Biochemist: The target is a CobB/CobQ-like glutamine amidotransferase domain-containing protein from an Actinomycetes bacterium, and the binder is a nanobody. The site is awkward: helices offering small alanines, aromatic rings and an arginine sit beside glycine-rich loops with much exposed backbone. A binder must cover greasy surface, answer positive charge and satisfy backbone polar groups all at once. Here are the chains, each numbered sequentially as shown.

Target sequence: MIRLLELYPEHLNLNGDRGNLVVLQRRLEWAAIEVQVSSYRPGESLGSEAPDFVLLGHGSPAAWRQIYADLARIAPTLQSWIDGSTQMLAVSSGFAALHGLIRGLPTEVNKVPRISKFEVAEFENGQVVGYKNTDLDLPTLERFGNLIGTVLHGPILAKNTQFTSDLIGLMMNGQTKNLDLSPAISRYAEDACKLAIELSSE

Starting nanobody: EVQLVESGGGVVQPGGSLRLSCVASRIIDRLDIMAWYRQTPGNQRDWLATIDEDGNTAYADSVKGRFTVSRDNAKNTVYLQMNSLRPEDTALYYCRDVENYYWGQGTLVTVSS

Here is the predicted structure of the unmutated complex.
Amino acid sequence: MIRLLELYPEHLNLNGDRGNLVVLQRRLEWAAIEVQVSSYRPGESLGSEAPDFVLLGHGSPAAWRQIYADLARIAPTLQSWIDGSTQMLAVSSGFAALHGLIRGLPTEVNKVPRISKFEVAEFENGQVVGYKNTDLDLPTLERFGNLIGTVLHGPILAKNTQFTSDLIGLMMNGQTKNLDLSPAISRYAEDACKLAIELSSE
Amino acid sequence: EVQLVESGGGVVQPGGSLRLSCVASRIIDRLDIMAWYRQTPGNQRDWLATIDEDGNTAYADSVKGRFTVSRDNAKNTVYLQMNSLRPEDTALYYCRDVENYYWGQGTLVTVSS
């Protein structure tokens, strides 16, 4: 059974980043893998079991005023999880919020003029595409151990089939060799990626 | 345009206490979320404590029970009361305006045995 945890879903869904969780769930279920999806809300207990995956999405400044202290309180637990085997994706303001809370991240984050455009990022196993919408000088997409931070939306996991497959592989400790991921979904994502690369050359 | 100025650092014996202050130059009404960090040479800044505009607090395990963060909004100031200091608390201490991403210049605390 694979356990997926979304942090603060009522606050952190400004650009539909919850779609990353939905994509993971659907791809795992198509591979006949049992999936449990849980949500964490401010003030709750995280429980004793580490999840296989954590999503920290994007929210407004008002949302962050309500939840940042709670995130800071649970950050040592999140750190312990990602030091183990938990995979984590943090998007835009979620990525920014972890600076200063999670080890290994740059400590400097500055405001810059807003960038809002389709973009291609170089990453480990190739290119990753998404919609960059940020006013912070964060890396477009970067791995910090088991944490991936990005300012790409889309949702990024829907637009990037190989990136998502690699993430699933890490969540399952490489036990994905025989997974039957839907070829039709993979092909649609590949076609969207090719189109996005062509459009980003403008 | 916001400047954060930490003060109150110095040399103290193990078991001693210090109170750090962080004064924000912006007097207008919005010190929403403030935090304290510390840094040793060659390492990243470590989060210690956070206080929000309503006075809710959170602490790193390494300092919980020994350090207390507080604020005085009339003075645009955040404090870090540090008790039961240990040699491993020796570091440069920074305050941070979390929402606006400003850092202070740091104040040095040395705990020598």

Structural biologist: One caution: every structure and every verdict on binding here is computed, and none of it has been measured at the bench. In the starting model, CDR1, CDR2 and CDR3 all touch the target, helped by framework residues. Each change is judged against the incumbent, the best design so far.

Biochemist: The first trial is R96G. Arg96, in the nanobody's CDR3, hydrogen-bonds through its side chain to the backbone of target His99. Does predicted binding survive R96G intact?

Structural biologist: No, it is predicted to weaken, so the incumbent stays. The model doesn't place Gly96 reliably, so no new contacts can be read. Glycine has no side chain to make that hydrogen bond, which probably explains the loss.

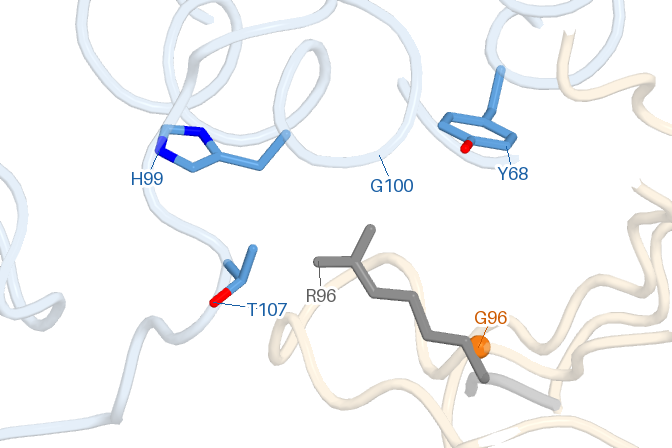
Close-up of R96G, with the old side chain in gray, the new residue in orange and target residues including Tyr68, His99 and Thr107 in blue. These views use one predicted model apiece and draw its polar contacts as dashes; the text goes by what most predictions agree on, which may be fewer bonds.

Biochemist: Next, N100Y, also in CDR3. The binder's Asn100 only grazes target Lys111. True or false: with N100Y, the nanobody is predicted to bind less well than the incumbent?

Structural biologist: True, the prediction is weaker binding, and Asn100 is kept. Tyr100's position is uncertain in the model. Tyrosine is much bulkier, and this spot may not accommodate it, but the contacts don't settle that.

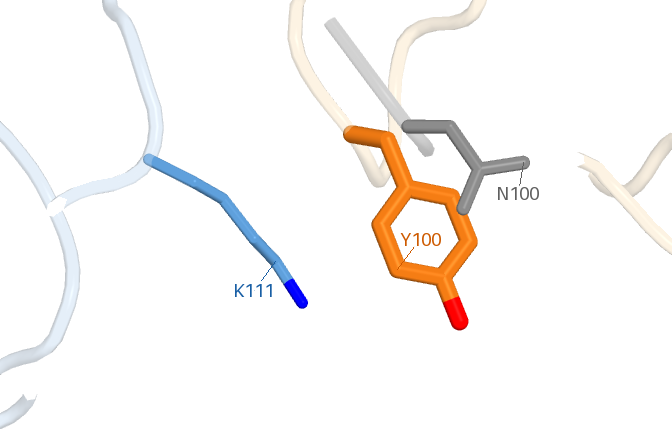
Close-up of N100Y beside target Lys111.

Biochemist: Now a pair, D32Q + Y101I. Asp32, in CDR1, forms a salt bridge with target Arg65. Tyr101, in CDR3, lies against target Ala96, Val109 and Leu136. Could the pair boost affinity?

Structural biologist: No, it is predicted to reduce it, and the incumbent stands. Neither new side chain is modelled with confidence. One change removes a negative charge and the other an aromatic ring; either could matter, and the trial can't separate them.

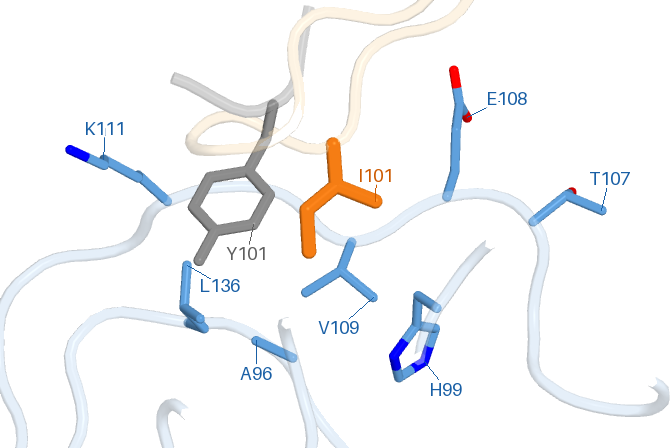
Close-up of Y101I, with target Ala96, Val109, Lys111 and Leu136 among the residues drawn.

Biochemist: Three at once: I33V + N100T + Y101V. Ile33, in CDR1, packs against target Tyr68; Asn100 and Tyr101 have the contacts already described. Does predicted binding survive?

Structural biologist: No, it is expected to weaken, so nothing carries forward. The model is unsure of all three replacements. Each side chain is smaller than the one it replaces, so lost contact area is a plausible cause, though no single change can be blamed.

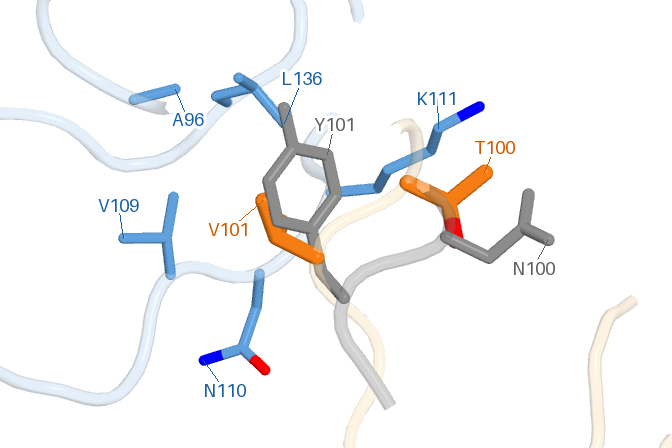
Close-up of Y101V and N100T, with target Ala96, Val109, Lys111 and Leu136 among the residues drawn.

Biochemist: Then I33D + T50W + Y101M. Ile33 and Thr50, the latter in CDR2, both rest on target Tyr68, while Tyr101 covers its usual patch. True or false: this version is predicted to bind less well?

Structural biologist: True, the computed ranking drops and the incumbent remains. None of the three new residues has a dependable position. A charged aspartate replacing a greasy isoleucine against Tyr68 looks unfavorable, but the other two changes may contribute as well.

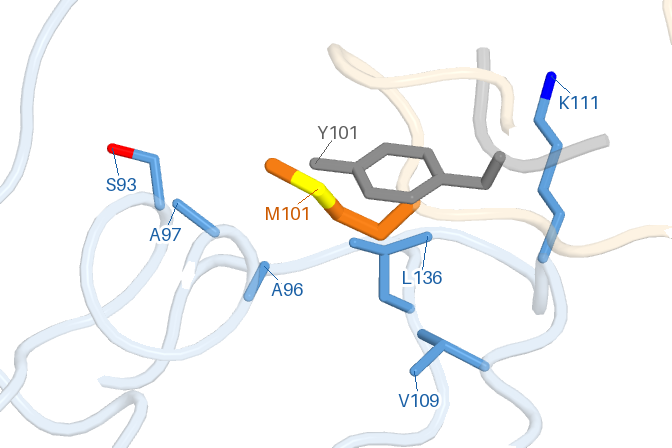
Close-up of Y101M, with target Ala96, Val109, Lys111 and Leu136 among the residues drawn.

Biochemist: D32P, alone, takes away the Asp32 salt bridge with target Arg65. Could it raise affinity?

Structural biologist: No, predicted binding stays about level, and the incumbent keeps Asp32. Pro32 has no lasting contact with the target, while the binder's Thr50 gains one with target Ala69. The binder's Glu99, in CDR3, also pairs with Arg65, which may be why losing one acid costs so little.

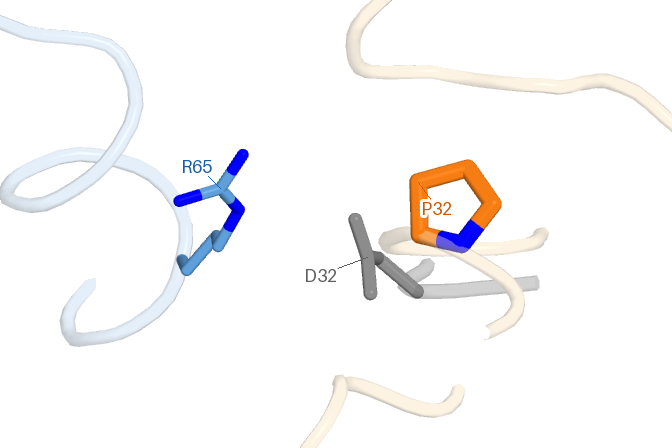
Close-up of D32P beside target Arg65.

Biochemist: So E99P tests that other acid. Glu99 packs against target Arg65 and forms a salt bridge with it. Does predicted binding survive intact?

Structural biologist: No, it is modelled as weaker, and Glu99 stays. Pro99 isn't placed confidently. Proline carries no charge to answer Arg65, the likeliest reason for the drop.

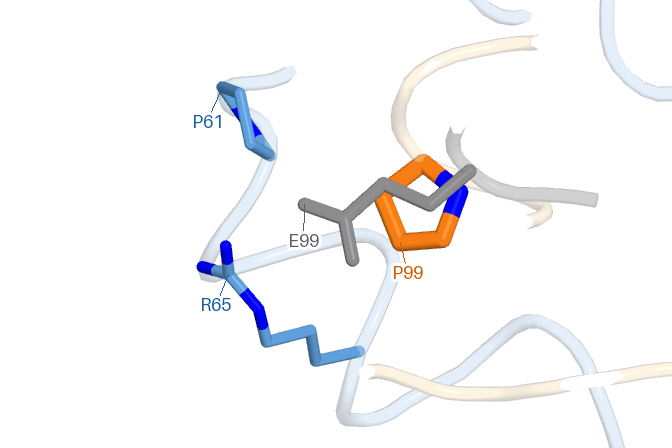
Close-up of E99P, with target Pro61 and Arg65 drawn.

Biochemist: T50I, in CDR2. Thr50 touches target Tyr68. True or false: the nanobody is now predicted to bind less well than the incumbent?

Structural biologist: False; it is predicted to bind better, so T50I becomes the new incumbent. Ile50 keeps Tyr68 and adds target Ala69 and Ala72. A larger, fully greasy side chain probably suits this alanine-lined surface better than threonine.

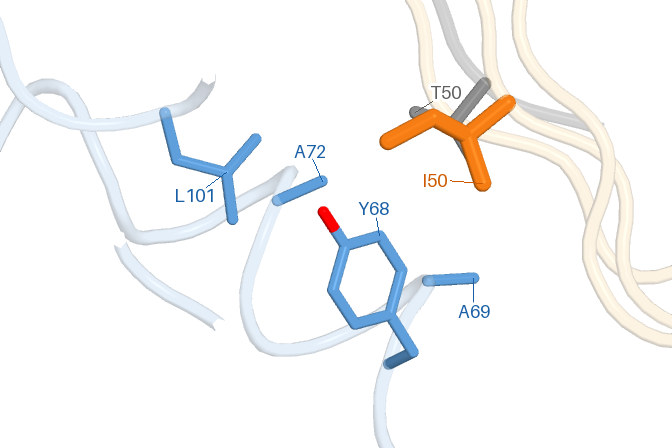
Close-up of T50I, with target Tyr68, Ala69, Ala72 and Leu101 drawn.

Biochemist: On that background, D32E + D52H + Y101L. Asp32 still pairs with target Arg65. Asp52, in CDR2, skims target Arg65 and Ala69. Tyr101 packs on target Val109, Lys111 and Leu136. Could these lift affinity?

Structural biologist: No, they are predicted to cut it sharply, and the incumbent is unchanged. All three new side chains are poorly defined in the model. Position 32 keeps its negative charge, whereas position 101 loses its aromatic ring, a possible cause, but the contacts can't apportion the damage.

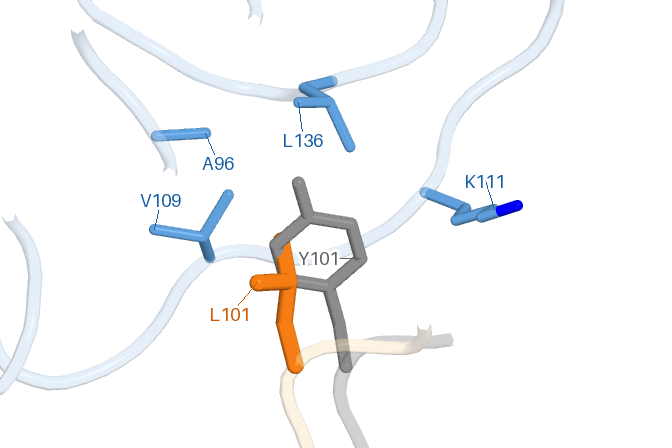
Close-up of Y101L, with target Ala96, Val109, Lys111 and Leu136 drawn.

Biochemist: Now I33L + D52N + E53T. Ile33 packs on target Arg65 and Tyr68. Asp52 skims Arg65 and Ala69, and its CDR2 neighbor Glu53 just reaches Arg65. Does predicted binding hold up?

Structural biologist: Yes, and it is predicted to improve greatly, so all three changes carry forward. Leu33 stays on Tyr68, Asn52 gains a side-chain hydrogen bond to the backbone of Arg65, and Thr53 still only brushes Arg65. The new hydrogen bond is an attractive explanation, but this trial doesn't isolate it.

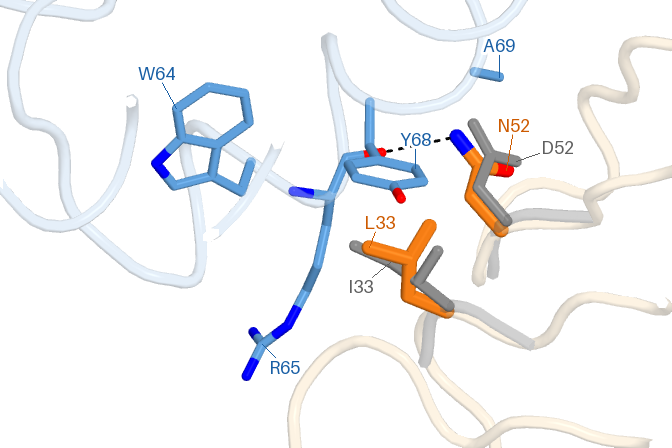
Close-up of I33L and D52N, with target Trp64, Arg65, Tyr68 and Ala69 drawn.

Biochemist: L33I reverses one of those three. Leu33 packs on target Tyr68. True or false: binding is predicted to fall below the incumbent's?

Structural biologist: True, it is predicted to be weaker, so Leu33 stays for now. Ile33 actually touches both Arg65 and Tyr68, so the contacts don't explain the result. The two side chains are equally greasy and differ only in shape.

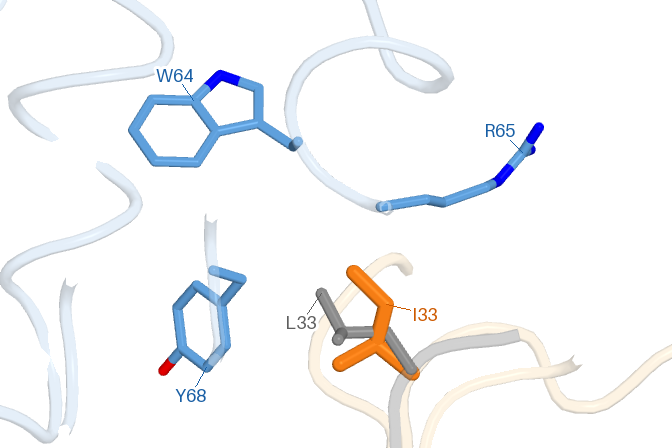
Close-up of L33I, with target Trp64, Arg65 and Tyr68 drawn.

Biochemist: N52D + T53S, both in CDR2. Asn52 holds the backbone of target Arg65, and Thr53 brushes the same residue. Could this pair strengthen binding?

Structural biologist: No, a large loss is predicted, and the incumbent stands. Asp52 merely grazes Arg65, and Ser53 has no lasting contact. The missing hydrogen bond is the obvious suspect, though two changes came together.

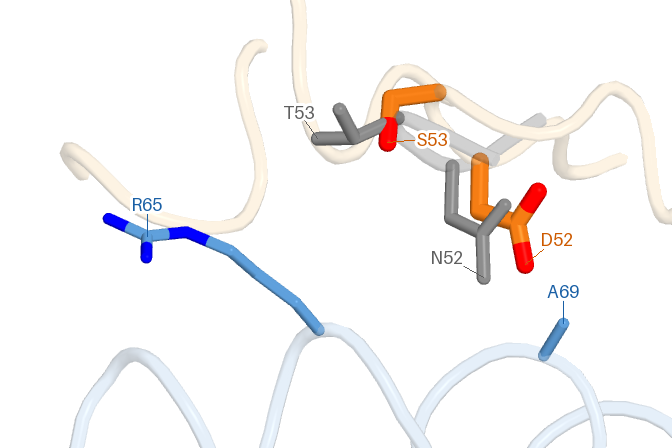
Close-up of N52D and T53S, with target Arg65 and Ala69 drawn.

Biochemist: In CDR3, R96S + Y101D. Arg96 hydrogen-bonds to the backbone of target His99, and Tyr101 packs on target Ala96, Val109, Lys111 and Leu136. Does predicted binding survive?

Structural biologist: No, it is predicted to weaken badly, and both original residues remain. Neither replacement is placed with confidence. Serine is far shorter than arginine, and aspartate puts a charge where a ring met mostly greasy surface; either may hurt.

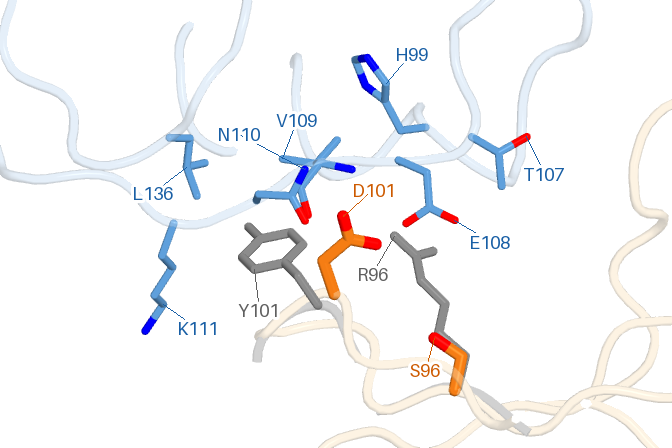
Close-up of Y101D and R96S, laid onto the earlier design's pose, with target His99, Val109, Lys111 and Leu136 among the residues drawn.

Biochemist: N52D by itself, then, putting the side-chain hydrogen bond to target Arg65's backbone at stake. True or false: the nanobody is predicted to bind less well?

Structural biologist: True, and by a wide margin in the predictions, so Asn52 is kept. Asp52 only grazes Arg65, and the binder's Asp32 no longer packs there either. This isolates position 52: the neutral amide appears to suit it far better than the acid, probably through that hydrogen bond.

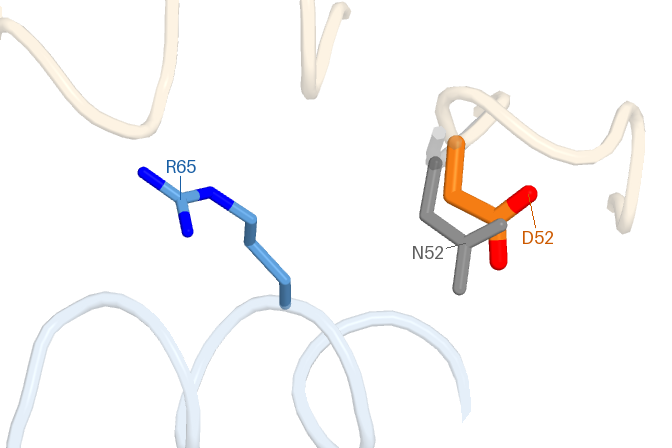
Close-up of N52D beside target Arg65.

Biochemist: D32Y + I50T + V98E touches all three CDRs. Asp32 packs on and salt-bridges target Arg65, Ile50 covers target Tyr68 and Ala69, and Val98, in CDR3, rests on Tyr68. Could affinity rise?

Structural biologist: No, it is predicted to drop, and the incumbent stays. Tyr32 still packs on Arg65, Thr50 keeps only Tyr68, and Glu98 adds a hydrogen bond to Tyr68. Meanwhile Arg96 lets go of His99's backbone. That loss and the smaller greasy contact at position 50 may outweigh the gain, but the causes remain mixed.

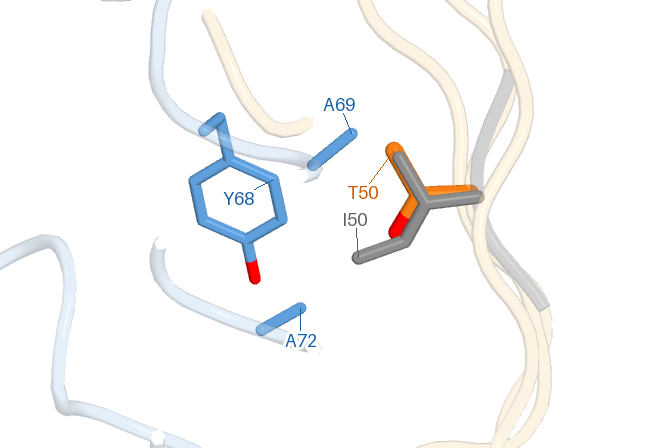
Close-up of I50T, with target Tyr68, Ala69 and Ala72 drawn.

Biochemist: D32Y + E99W + Y101V. Asp32 and Glu99 both salt-bridge target Arg65, and Tyr101 covers Ala96, Val109, Lys111 and Leu136. Does predicted binding survive?

Structural biologist: No, it is predicted to be far weaker, with nothing carried forward. The model can't settle any of the three new side chains. Both acids facing Arg65 are gone, a likely handicap, though the lost ring at 101 may share the blame.

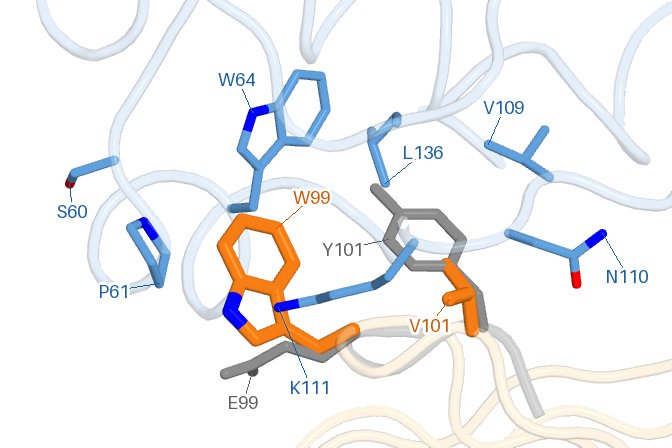
Close-up of Y101V and E99W, with target Pro61, Trp64, Val109 and Leu136 among the residues drawn.

Biochemist: D32Y + L33I, neighbors in CDR1. Asp32 packs on and salt-bridges target Arg65; Leu33 packs on target Tyr68. True or false: this pair is predicted to bind less well than the incumbent?

Structural biologist: False; it is predicted to bind better, and the pair becomes the incumbent. Tyr32 packs on Arg65 without the salt bridge, while Ile33 reaches target Trp64, Arg65 and Tyr68. L33I alone looked worse, so its value seems to depend on its neighbor. The wider greasy and aromatic contact probably helps.

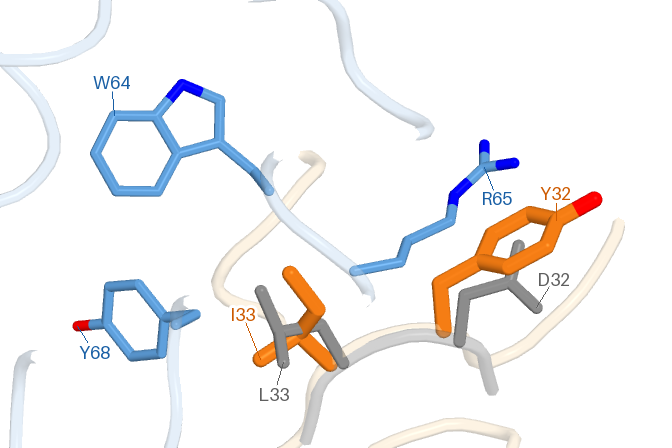
Close-up of L33I and D32Y, with target Trp64, Arg65 and Tyr68 drawn.

Biochemist: Y32F + N100D + Y101N. Tyr32 packs on target Arg65, Asn100 skims target Lys111, and Tyr101 covers Ala96, Val109, Lys111 and Leu136. Could this raise affinity?

Structural biologist: No, it is predicted to lower it, so the incumbent holds. Phe32 still packs on Arg65, and Asp100 gains a salt bridge with Lys111. Asn101 hydrogen-bonds to Val109's backbone but packs on Val109 alone, and the binder's Ile33 loses Trp64. The smaller greasy contact may outweigh the new polar ones.

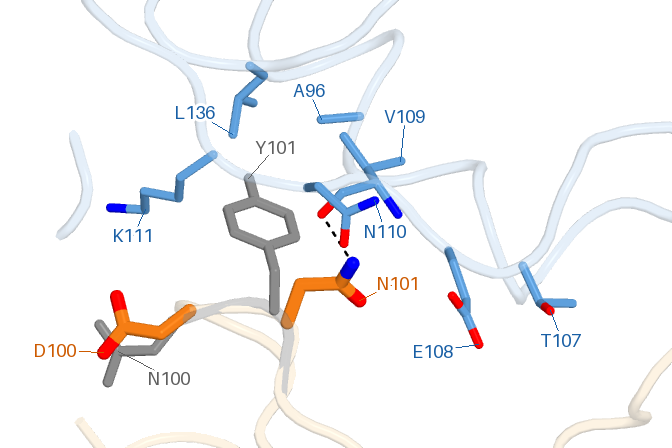
Close-up of Y101N and N100D, with target Ala96, Val109, Lys111 and Leu136 among the residues drawn.

Biochemist: Which design finishes on top?

Structural biologist: The incumbent from the D32Y + L33I trial. It differs from the start by D32Y, T50I, D52N and E53T, with isoleucine back at position 33, and is predicted to bind far better than the starting nanobody.

Final nanobody: EVQLVESGGGVVQPGGSLRLSCVASRIIDRLYIMAWYRQTPGNQRDWLAIINTDGNTAYADSVKGRFTVSRDNAKNTVYLQMNSLRPEDTALYYCRDVENYYWGQGTLVTVSS

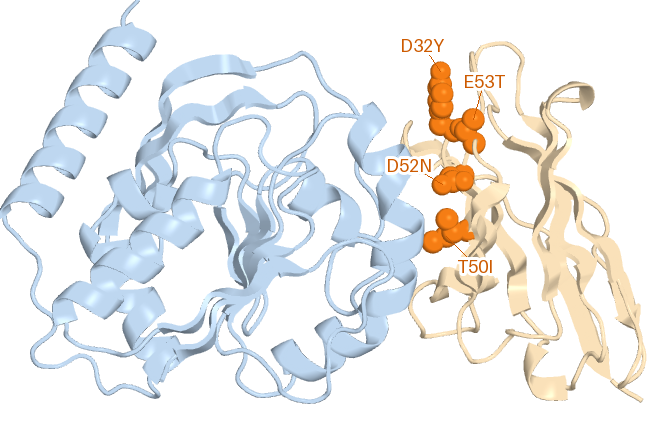
The whole final complex, with the target in pale blue, the nanobody in pale orange and the side chains that differ from the start as orange spheres.

Biochemist: So what does this target want from a binder?

Structural biologist: The predictions favor a greasy CDR1 and CDR2 surface over the helices. Isoleucine at 50 is the clearest case, since it beat threonine on its own, by covering target Tyr68 and the nearby alanines. Position 33 also wants a greasy side chain, but the choice between leucine and isoleucine depends on its surroundings. Tyrosine at 32 works beside Ile33, though it was never tried alone.

Biochemist: And the polar positions?

Structural biologist: Keep Asn52 for the backbone of target Arg65; aspartate there is predicted to be very costly. Keep Glu99 to answer Arg65's charge, and Arg96 to reach His99's backbone; single changes at both looked harmful. The acid at 32 seems dispensable while Glu99 remains.

Biochemist: What should a designer avoid?

Structural biologist: Replacing Tyr101. Every version without it is predicted to be worse, whether the substitute is greasy, charged or polar, but other changes always came along, so that lesson is strong suspicion rather than proof. Avoid bulk at position 100 too: tyrosine did poorly there alone, and the aspartate that gained a salt bridge with Lys111 came in a losing combination. Thr53's own contribution remains unresolved. Above all, a new contact doesn't guarantee a better prediction if it comes at the expense of established ones.